The binder covered a surface of a bacterial Fe/B12 periplasmic-binding domain-containing protein made up of an exposed strand, flanking helices and nearby loops, where hydrophobic patches lay among charged side chains. Nothing was tested at the bench: the structures and all effects on binding were model predictions.

Target sequence: MRIVSLLPSATELLDCLQLGEQLVGVTHECDYPEWVGRLPKVTRTLIPHDASSQQIDALVRERLQTQKALYTLDLPTLEQLRPDWIVTQALCDVCAVAEAEVTAAACSLPGQPSVINLEPMSLADVLATLRLIGERVGIVERAEAVIAGLQARIDAVARRSAAITNRPRGVILEWIDPPFCCGHWSPELMDLAGGIEVIGVAGQPSRTITPEMIAEAKPEFVLIACCGFSLERTRQDLSILRNYPGFADWPATQSGRIYLTDGNAFFSRPGPRLVDSLELLAHALHPDIHPLPANVPAAIRLDG

Starting minibinder, 71 residues: RYRSITFYLITLEDLRELVAEFPELIRPLSSARARGGRYSFAFPVGEVLYVFIVRMSREEYEEIVRILEEN

Predicted complex (target, then binder):
């Protein structure tokens, strides 16, 4: 069985289900587990040009200069990999369209691979996604065991949090300039971890906010988890954060409760590592109540 | 046949300009999958297939399809 993954979270879901040896191709953005970096890439970051249609291609690019390509699928590479399964997860803006075009490409391939489209928007959806993959590829018992293990970790955090009487007012920022609040699954993680998300709304997209809105929220805890950024890249923008109007007056600033994490690895991907993100957040919020598992990195204090 | 498929999210104004200039090359894709007023169009340019995702009303979509069918 030969599987191609079209996004980082699908790659992590497949590995979590012990399907890593069946994975024959990934995207240029897939980086976890580390060994997937050696696999063939089926997407490109540069948009290819057709020399025979150079004038038309240049005109299209000129008209679209203010727009960004969502992604480019490399069809010769995909065909050469001879997949049985193609696993994709489009954001809700393109999910139905991306599925149709991937399905059309699959119909032209040898063996006519099946397409699995993943659309998780919550922690529960991530678990349901594991079940769907397990059903489609015929590993239902393995999938249920993996789900049970993840659910047990979630439940353990929730049970420890149930005893917490003083829940900090929390903010998760997904971007610094301009500031973006969290959305989708991240407010759910704050609640499970024993905090109160005071700006972001579960199930809603993240949105631009203002430093004044952050200050008015009087956050007692702040996590910086910039979408798509490593910890090192996030550090480059910290001077902007420190210069926000009202930053010095945040309760979180005054108590030293501002934390950083790798937003790309832990808060941008609806994969199985969202449970690690929950445990990371819970430990940062309540270190005396929530242990940090050995394989989960700590959130880093801004000034510590 | 195609070497790549490149997906773009574009404006209705951009689509109208492309349709006006290349009506014979742009084709609507299945509307059965349109959600939230988003529709898709294929534009082959040699070995590159552009797929444009465009927000529009149903009436605007039917107008564009009518223009494309006349060519």
């Amino acid at each position: 069985m030969r599987i191609v993954s079209l996004l980082p979270s699908a790659t992590e879901l497949l590995d979590c289900l012990q399907l890593g040896e069946q994975l024959v191709g990934v995207t240029h953005e897939c980086d976890y587990p580390e060994w997937v970096g050696r696999l063939p890439k089926v997407t490109r970051t540069l948009i290819p040009h057709d020399a025979s249609s150079q004038q038309i291609d240049a005109l299209v690019r000129e008209r679209l200069q203010t727009q960004k390509a969502l992604y480019t699928l490399d069809l010769p590479t995909l065909e050469q990999l001879r997949p049985d399964w193609i696993v994709t997860q489009a954001l809700c803006d393109v999910c139905a369209v991306a599925e149709a075009e991937v399905t059309a490409a699959a119909c032209s391939l040898p063996g006519q691979p099946s397409v699995i489209n993943l659309e998780p928007m919550s922690l529960a959806d991530v678990l349901a996604t594991l079940r769907l993959i397990g059903e489609r590829v015929g590993i239902v018992e393995r999938a249920e065991a993996v789900i049970a293990g993840l659910q047990a970790r979630i439940d353990a955090v929730a049970r420890r949090s149930a005893a917490i009487t003083n829940r900090p007012r929390g903010v998760i920022l997904e971007w610094i300039d301009p500031p973006f609040c969290c959305g989708h699954w991240s407010p759910e993680l704050m609640d499970l971890a024993g905090g109160i998300e005071v700006i972001g709304v579960a199930g809603q997209p993240s949105r631009t906010i203002t430093p004044e809105m952050i200050a008015e929220a009087k956050p007692e805890f702040v996590l910086i988890a910039c979408c798509g950024f490593s910890l090192e890249r996030t550090r480059q923008d910290l001077s902007i954060l420190r210069n926000y109007p009202g930053f010095a007056d945040w309760p979180a600033t005054q108590s030293g409760r501002i934390y950083l994490t790798d937003g790309n690895a832990f808060f941008s991907r609806p994969g199985p590592r969202l449970v690690d993100s929950l445990e990371l957040l819970a430990h940062a919020l309540h270190p005396d109540i929530h242990p940090l598992p050995a394989n989960v990195p700590a959130a880093i204090r801004l000034d510590g | 046949r195609y070497r790549s498929i490149t997906f773009y999210l574009i404006t209705l104004e951009d689509l109208r300009e492309l349709v006006a200039e290349f009506p014979e090359l742009i084709r609507p894709l299945s509307s059965a999958r349109a959600r939230g007023g988003r529709y898709s169009f294929a534009f082959p340019v040699g070995e590159v297939l552009y797929v444009f995702i465009v927000r529009m009303s149903r009436e605007e979509y039917e107008e564009i399809v009518r223009i494309l069918e006349e060519n």

At the start, the binder's first strand paired with the target strand through backbone hydrogen bonds from Ile5 and Phe7. Its first helix faced target Arg63 and Leu64, and its other strands reached target Val60, Val94 and Val97. Each round mutated the working design, the best so far, and was compared with it. Residues below belong to the binder unless marked as the target's.

Round 1 combined Leu25→Asp, Arg33→Ser and Val45→Phe, and was predicted to bind about as well as the start, which stayed the working design. Position 25 had no steady contact either way. The short serine lost arginine's contact with target Ala96, while Phe45, in the second strand, kept target Ile56 but lost Asp57.

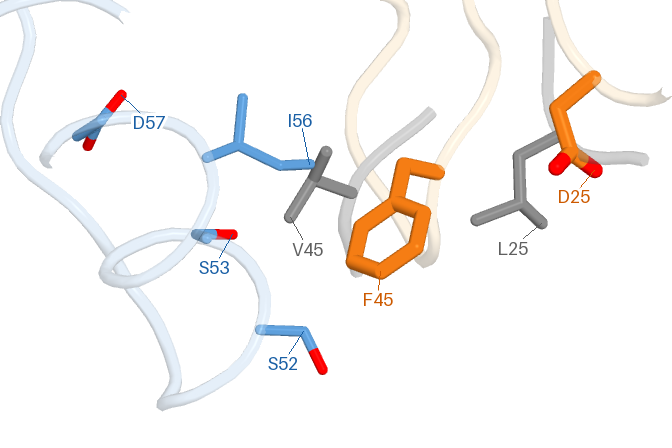
Val45→Phe and Leu25→Asp with target Ser53, Ile56 and Asp57, showing old side chains in gray, new ones in orange and target residues in blue. Dashes in these pictures mark polar contacts in a single prediction; the discussion ignores those that don't recur across predictions.

In round 2, Tyr8→His, Arg33→Asn and Phe52→Leu left expected affinity about level and were set aside. The smaller ring at position 8 still met target Ile47, Leu64 and Ala69, though not Lys68. Asn33 only grazed target Ala96. Leu52 fell short of target Leu64, but Tyr50 now reached it, perhaps compensating.

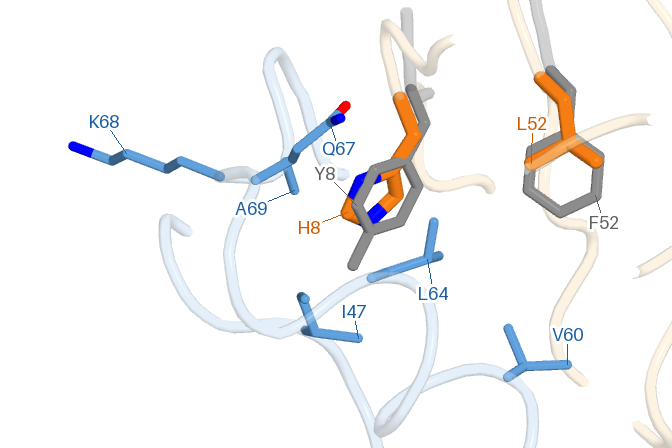
Tyr8→His and Phe52→Leu with target Ile47, Leu64, Lys68 and Ala69.

Round 3 brought Arg3→Lys, Phe7→Val and Ile10→Val, with no real change in predicted stability of the complex, and none was kept. Lys3 and Val7 preserved their backbone hydrogen bonds, which need no particular side chain. Val7 lost target Glu101 but still touched Leu70 and Tyr71, and Val10 stayed against target Leu64.

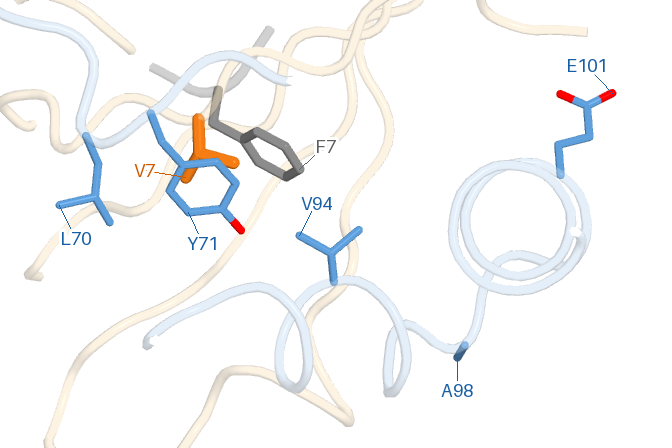
Phe7→Val with target Leu70, Tyr71 and Glu101.

With Ile5→Trp, Arg38→His and Val45→Tyr, the round 4 variant was less likely to bind, by the model, and was dropped. It could not be placed reliably on the target. Ile5 had rested against target Leu73 and Leu75, where tryptophan may have been too bulky, but the changes facing target Asp93 and Ile56 could also have been responsible.

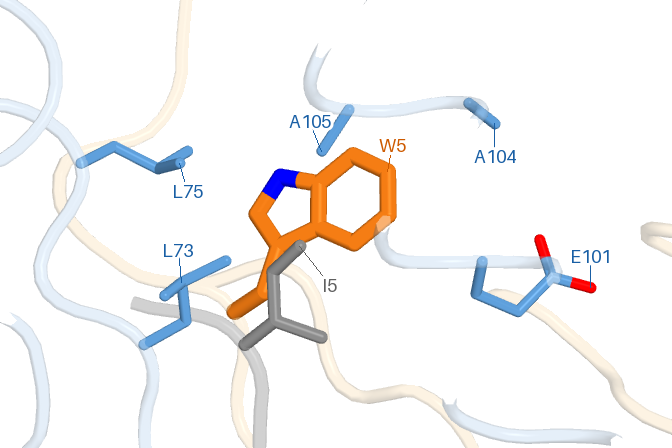
Ile5→Trp with target Leu73, Leu75 and Ala105.

Tyr8→Phe, Asp14→Glu and Leu18→Ile, in round 5, were predicted to bind much like the working design and were not adopted. Phe8 kept most of the tyrosine's contacts, suggesting that the hydroxyl was dispensable. In the first helix, the longer Glu14 traded target Leu64 for a hydrogen bond to Gln67, while Ile18 lost target Arg63.

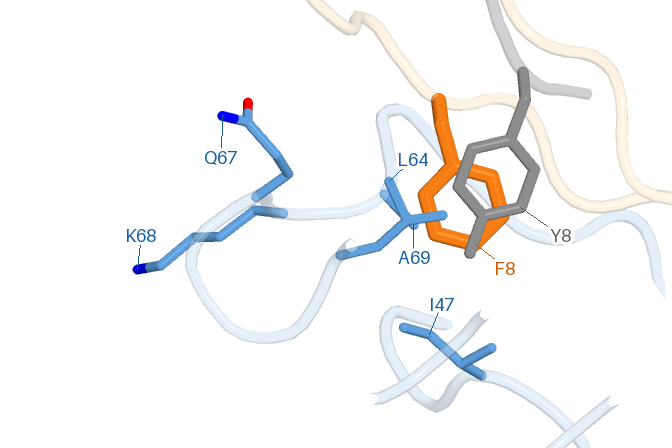
Tyr8→Phe with target Ile47, Leu64, Lys68 and Ala69.

Round 6 introduced Thr6→Asn, Arg33→Trp and Glu47→Tyr, which were predicted to destabilize the complex and were discarded. No dependable binding arrangement emerged. Thr6 had touched target Ile47 and hydrogen-bonded to Thr72, and asparagine favors strands less than threonine does. That was one possible cause, as were the two large aromatics placed in loops.

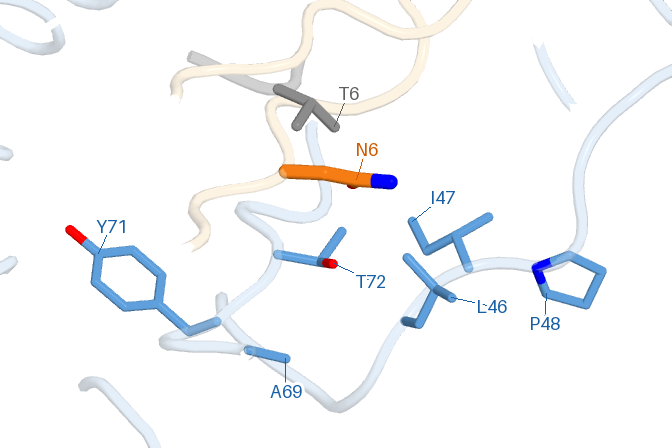
Thr6→Asn with target Ile47 and Thr72.

Leu9→Ile alone, in round 7, made little difference to expected affinity and was not retained. Leucine had only brushed target Gln67 and Leu70, whereas isoleucine lay against Leu70 and Val94. The binder also shifted, and Tyr8 gained a hydrogen bond to target Asp57 while losing Leu64, so gains and losses may have cancelled.

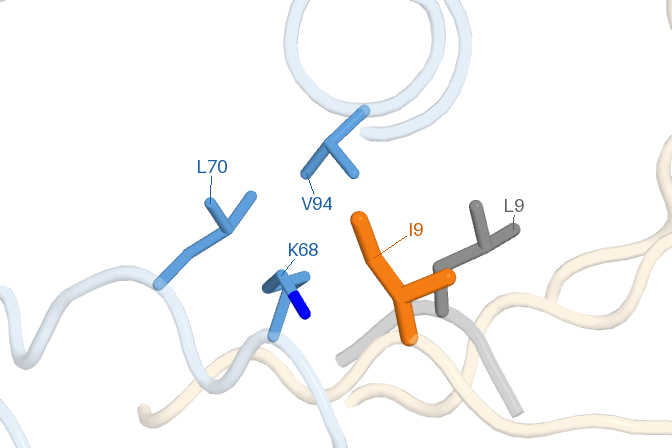
Leu9→Ile with target Lys68, Leu70 and Val94.

After Leu18→Val in round 8, the binder was about as likely to bind, by the model, so leucine stayed. The shorter side chain hardly reached target Arg63, suggesting that this contact from the first helix contributed little.

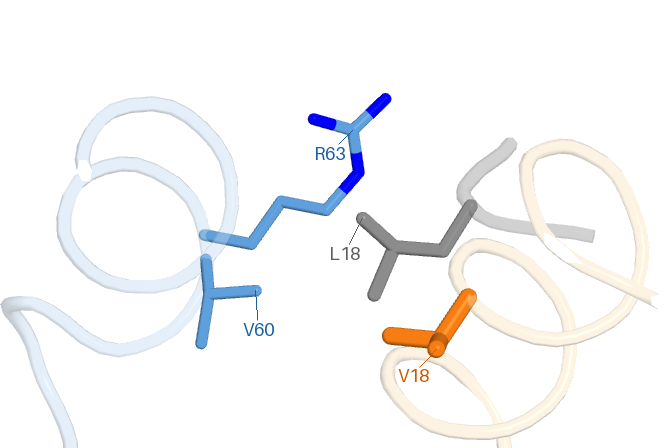
Leu18→Val with target Val60 and Arg63.

Round 9 made the single mutation Leu9→Glu, which was expected to enhance affinity and entered the working design. Glu9, in the first strand, touched target Val94, presumably through the hydrocarbon part of its side chain. Isoleucine had reached the same residue without benefit, and no salt bridge from Glu9 appeared, so the contacts did not explain the gain.

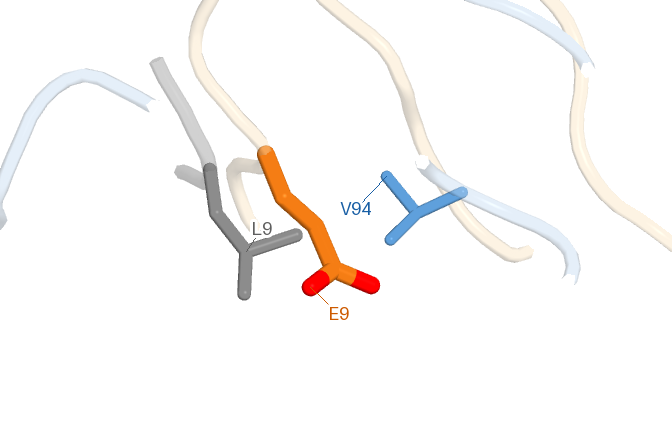
Leu9→Glu with target Val94.

Ser4→Leu, Ala32→Gly and Arg38→Tyr followed in round 10 and were predicted to stabilize the complex, so all three were carried forward. Serine had touched target Leu46, whereas leucine spread across Ile47, Pro48, Thr72 and Asp74. Tyr38 stayed against target Asp93 and Val94 but gave up the salt bridge that arginine had by then formed with Asp93. Position 32 remained off the interface. The broader nonpolar contact at position 4 was a plausible source of the gain, though it was not tested alone.

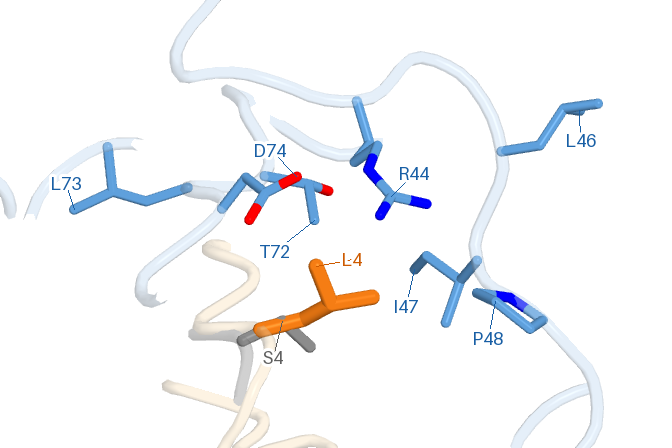
Ser4→Leu with target Leu46, Ile47, Pro48, Thr72 and Asp74.

The round 11 variant, carrying Leu29→Phe, Tyr38→Lys and Glu47→Arg, was predicted to bind worse and was rejected. Phe29 still touched target Glu101, and Arg47 made a backbone hydrogen bond to target Asp50. Lys38 met target Asp93 without a salt bridge and lost Val94, while Phe7 lost target Leu70 and Val102. Reduced hydrophobic contact may have been the cost.

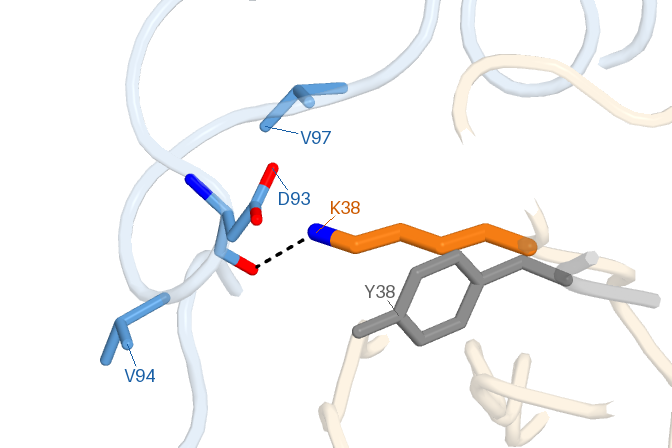
Tyr38→Lys with target Asp93, Val94 and Val97.

In round 12, Ile5→Ser, Leu18→Trp and Ile53→Asp were expected to reduce affinity sharply and were abandoned. The model found no convincing placement. Ile5 had covered target Leu75, and Ile53, in the third strand, had covered target Val94, Val97 and Ala98. A small polar residue and a charge would suit those nonpolar sites poorly, although the bulk of Trp18 near target Arg63 could not be excluded.

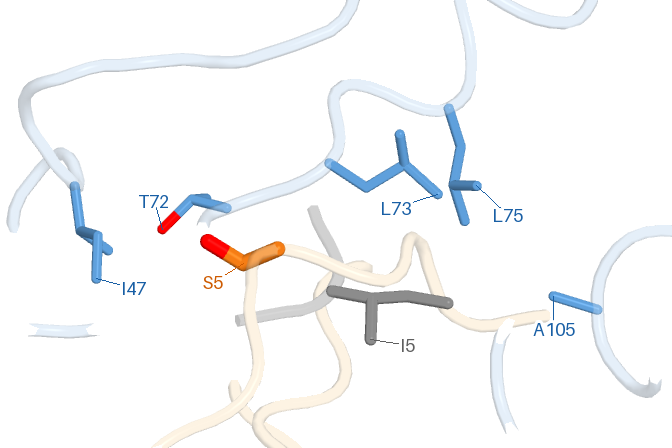
Ile5→Ser, with the variant laid onto the earlier design's pose, beside target Leu73 and Leu75.

Round 13 tested Phe52→Leu by itself. Predicted binding was essentially unchanged, and phenylalanine remained. As in round 2, leucine lost target Leu64, so this contact appeared to be expendable.

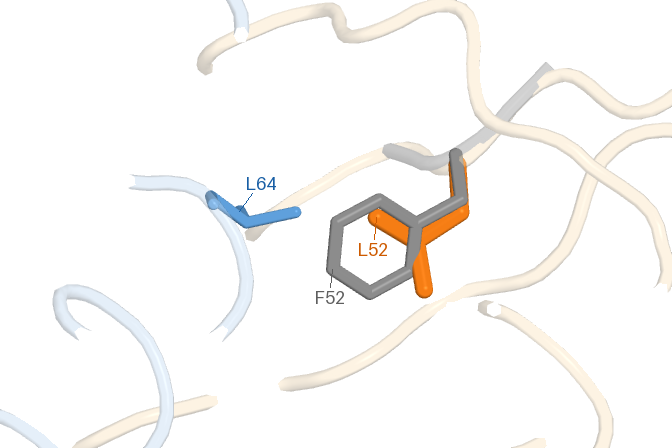
Phe52→Leu with target Leu64.

Asp14→Thr, the only mutation in round 14, was predicted to destabilize the complex and was not taken up. Threonine kept the hydrogen bond that aspartate was now making to target Gln67 and also nestled against it, so the local contacts offered no explanation. Elsewhere, Thr6 lost target Ile47 and Phe7 lost target Ala98, though Glu9 gained a backbone hydrogen bond to target Lys68.

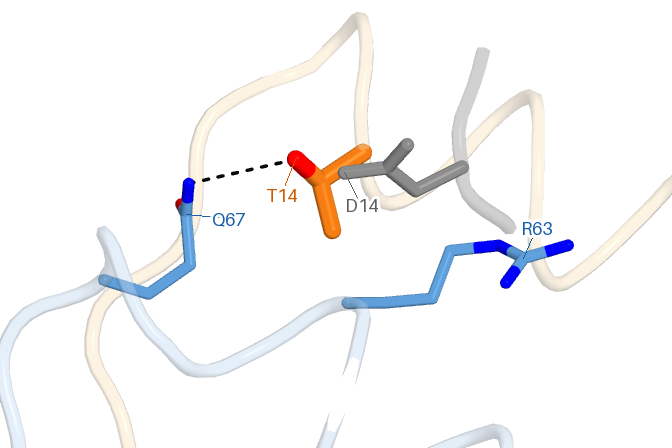
Asp14→Thr with target Arg63 and Gln67.

Round 15 joined Asp14→Thr with Ala42→Ser and Val48→Ile. This variant was more likely to bind, by the model, and became the working design. Thr14 met target Gln67 as in round 14, Ser42 had no steady contact, and Ile48 touched target Ile47 just as valine had. Glu9 again bonded to the backbone of target Lys68, this time without the losses at Thr6 and Phe7. Since Thr14 alone had been unfavorable, the gain apparently depended on Ser42, Ile48 or both.

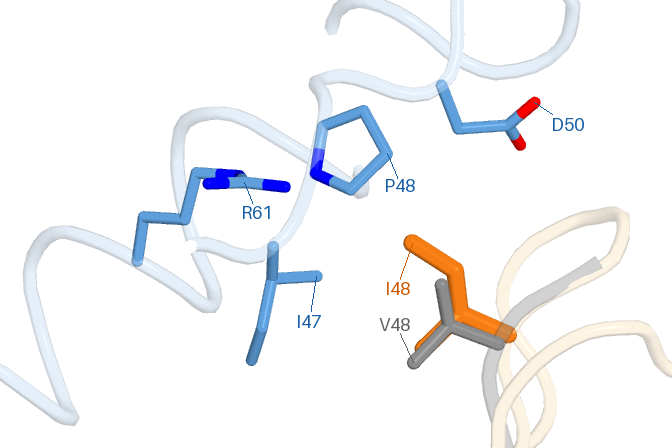
Val48→Ile with target Ile47, Pro48 and Asp50.

With Leu4→Ala, Thr14→Ile and Glu47→Pro, round 16 was predicted to bind far worse, and the working design stood. Leucine had engaged target Arg44, Pro48, Thr72 and Asp74, but alanine merely skimmed the target strand. Ile14 could not hydrogen-bond to target Gln67 through its side chain, and Pro47 lost a faint contact with target Asp50. The result fitted a role for Leu4 without isolating it.

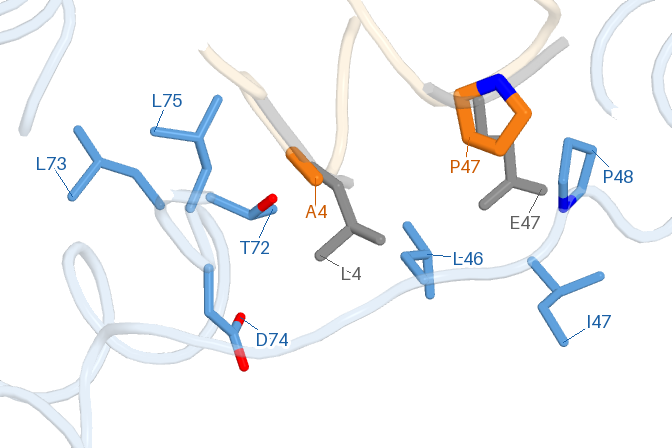
Leu4→Ala and Glu47→Pro with target Pro48, Thr72 and Asp74.

Ile53→Trp, alone in round 17, was expected to reduce affinity and was left out. Tryptophan kept target Val94 and Ala98 and exchanged Val97 for Leu70. Around it, Phe7 lost target Ala98, Glu9 lost target Val94, and Ser31 lost its hydrogen bond to target Glu101, suggesting that the large ring crowded its neighbors.

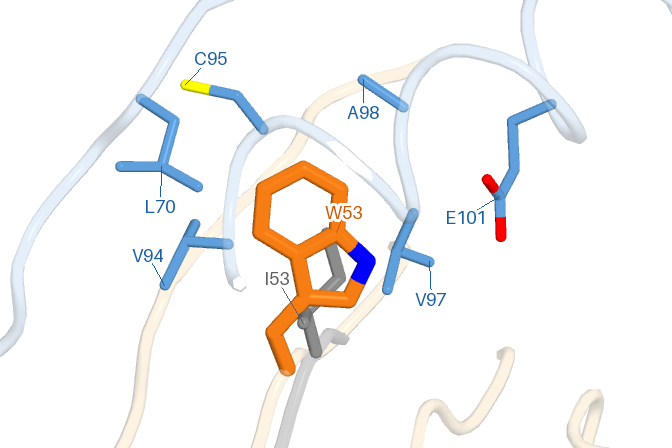
Ile53→Trp with target Leu70, Val94, Val97 and Ala98.

The best design overall came from round 15 and carried Ser4→Leu, Leu9→Glu, Asp14→Thr, Ala32→Gly, Arg38→Tyr, Ala42→Ser and Val48→Ile. It was predicted to bind far better than the start, with a confidently modelled interface.

Final sequence: RYRLITFYEITLETLRELVAEFPELIRPLSSGRARGGYYSFSFPVGEILYVFIVRMSREEYEEIVRILEEN

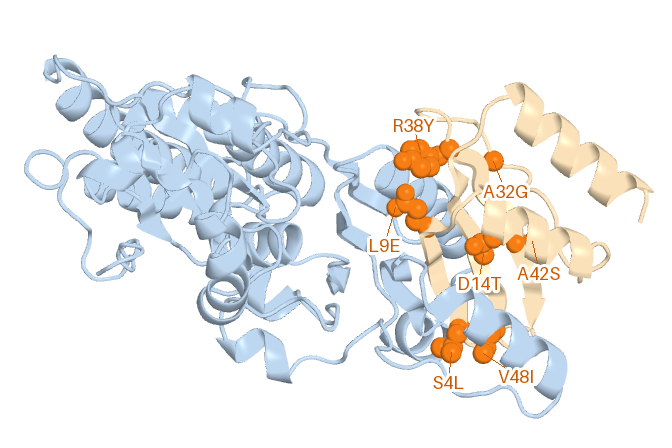
The whole final complex, with the target in pale blue, the binder in pale orange and side chains that differ from the start as orange spheres.

The predictions favored a binder strand, positions 3 to 9, hydrogen-bonded along the target backbone from Lys68 to Leu75. Its preferred side chains were leucine at 4, isoleucine at 5, threonine at 6 and glutamate at 9, though only the last was supported by a single mutation. They also favored a medium-sized hydrophobic residue at 53 over target Val94, Val97 and Ala98, and tyrosine at 38 beside target Asp93 and Val94. In the first helix, Glu17 and Glu21 formed salt bridges with target Arg63 but were never varied, and Thr14 at target Gln67 was favored only alongside Ser42 and Ile48. Positions 7, 8, 18 and 52 tolerated smaller side chains.

The clearest changes to avoid, by the model, were tryptophan at 53 and threonine at 14 on its own. Alanine at 4, tryptophan or serine at 5, asparagine at 6, lysine at 38 and aspartate at 53 were also suspect, although each appeared only in combination with other mutations.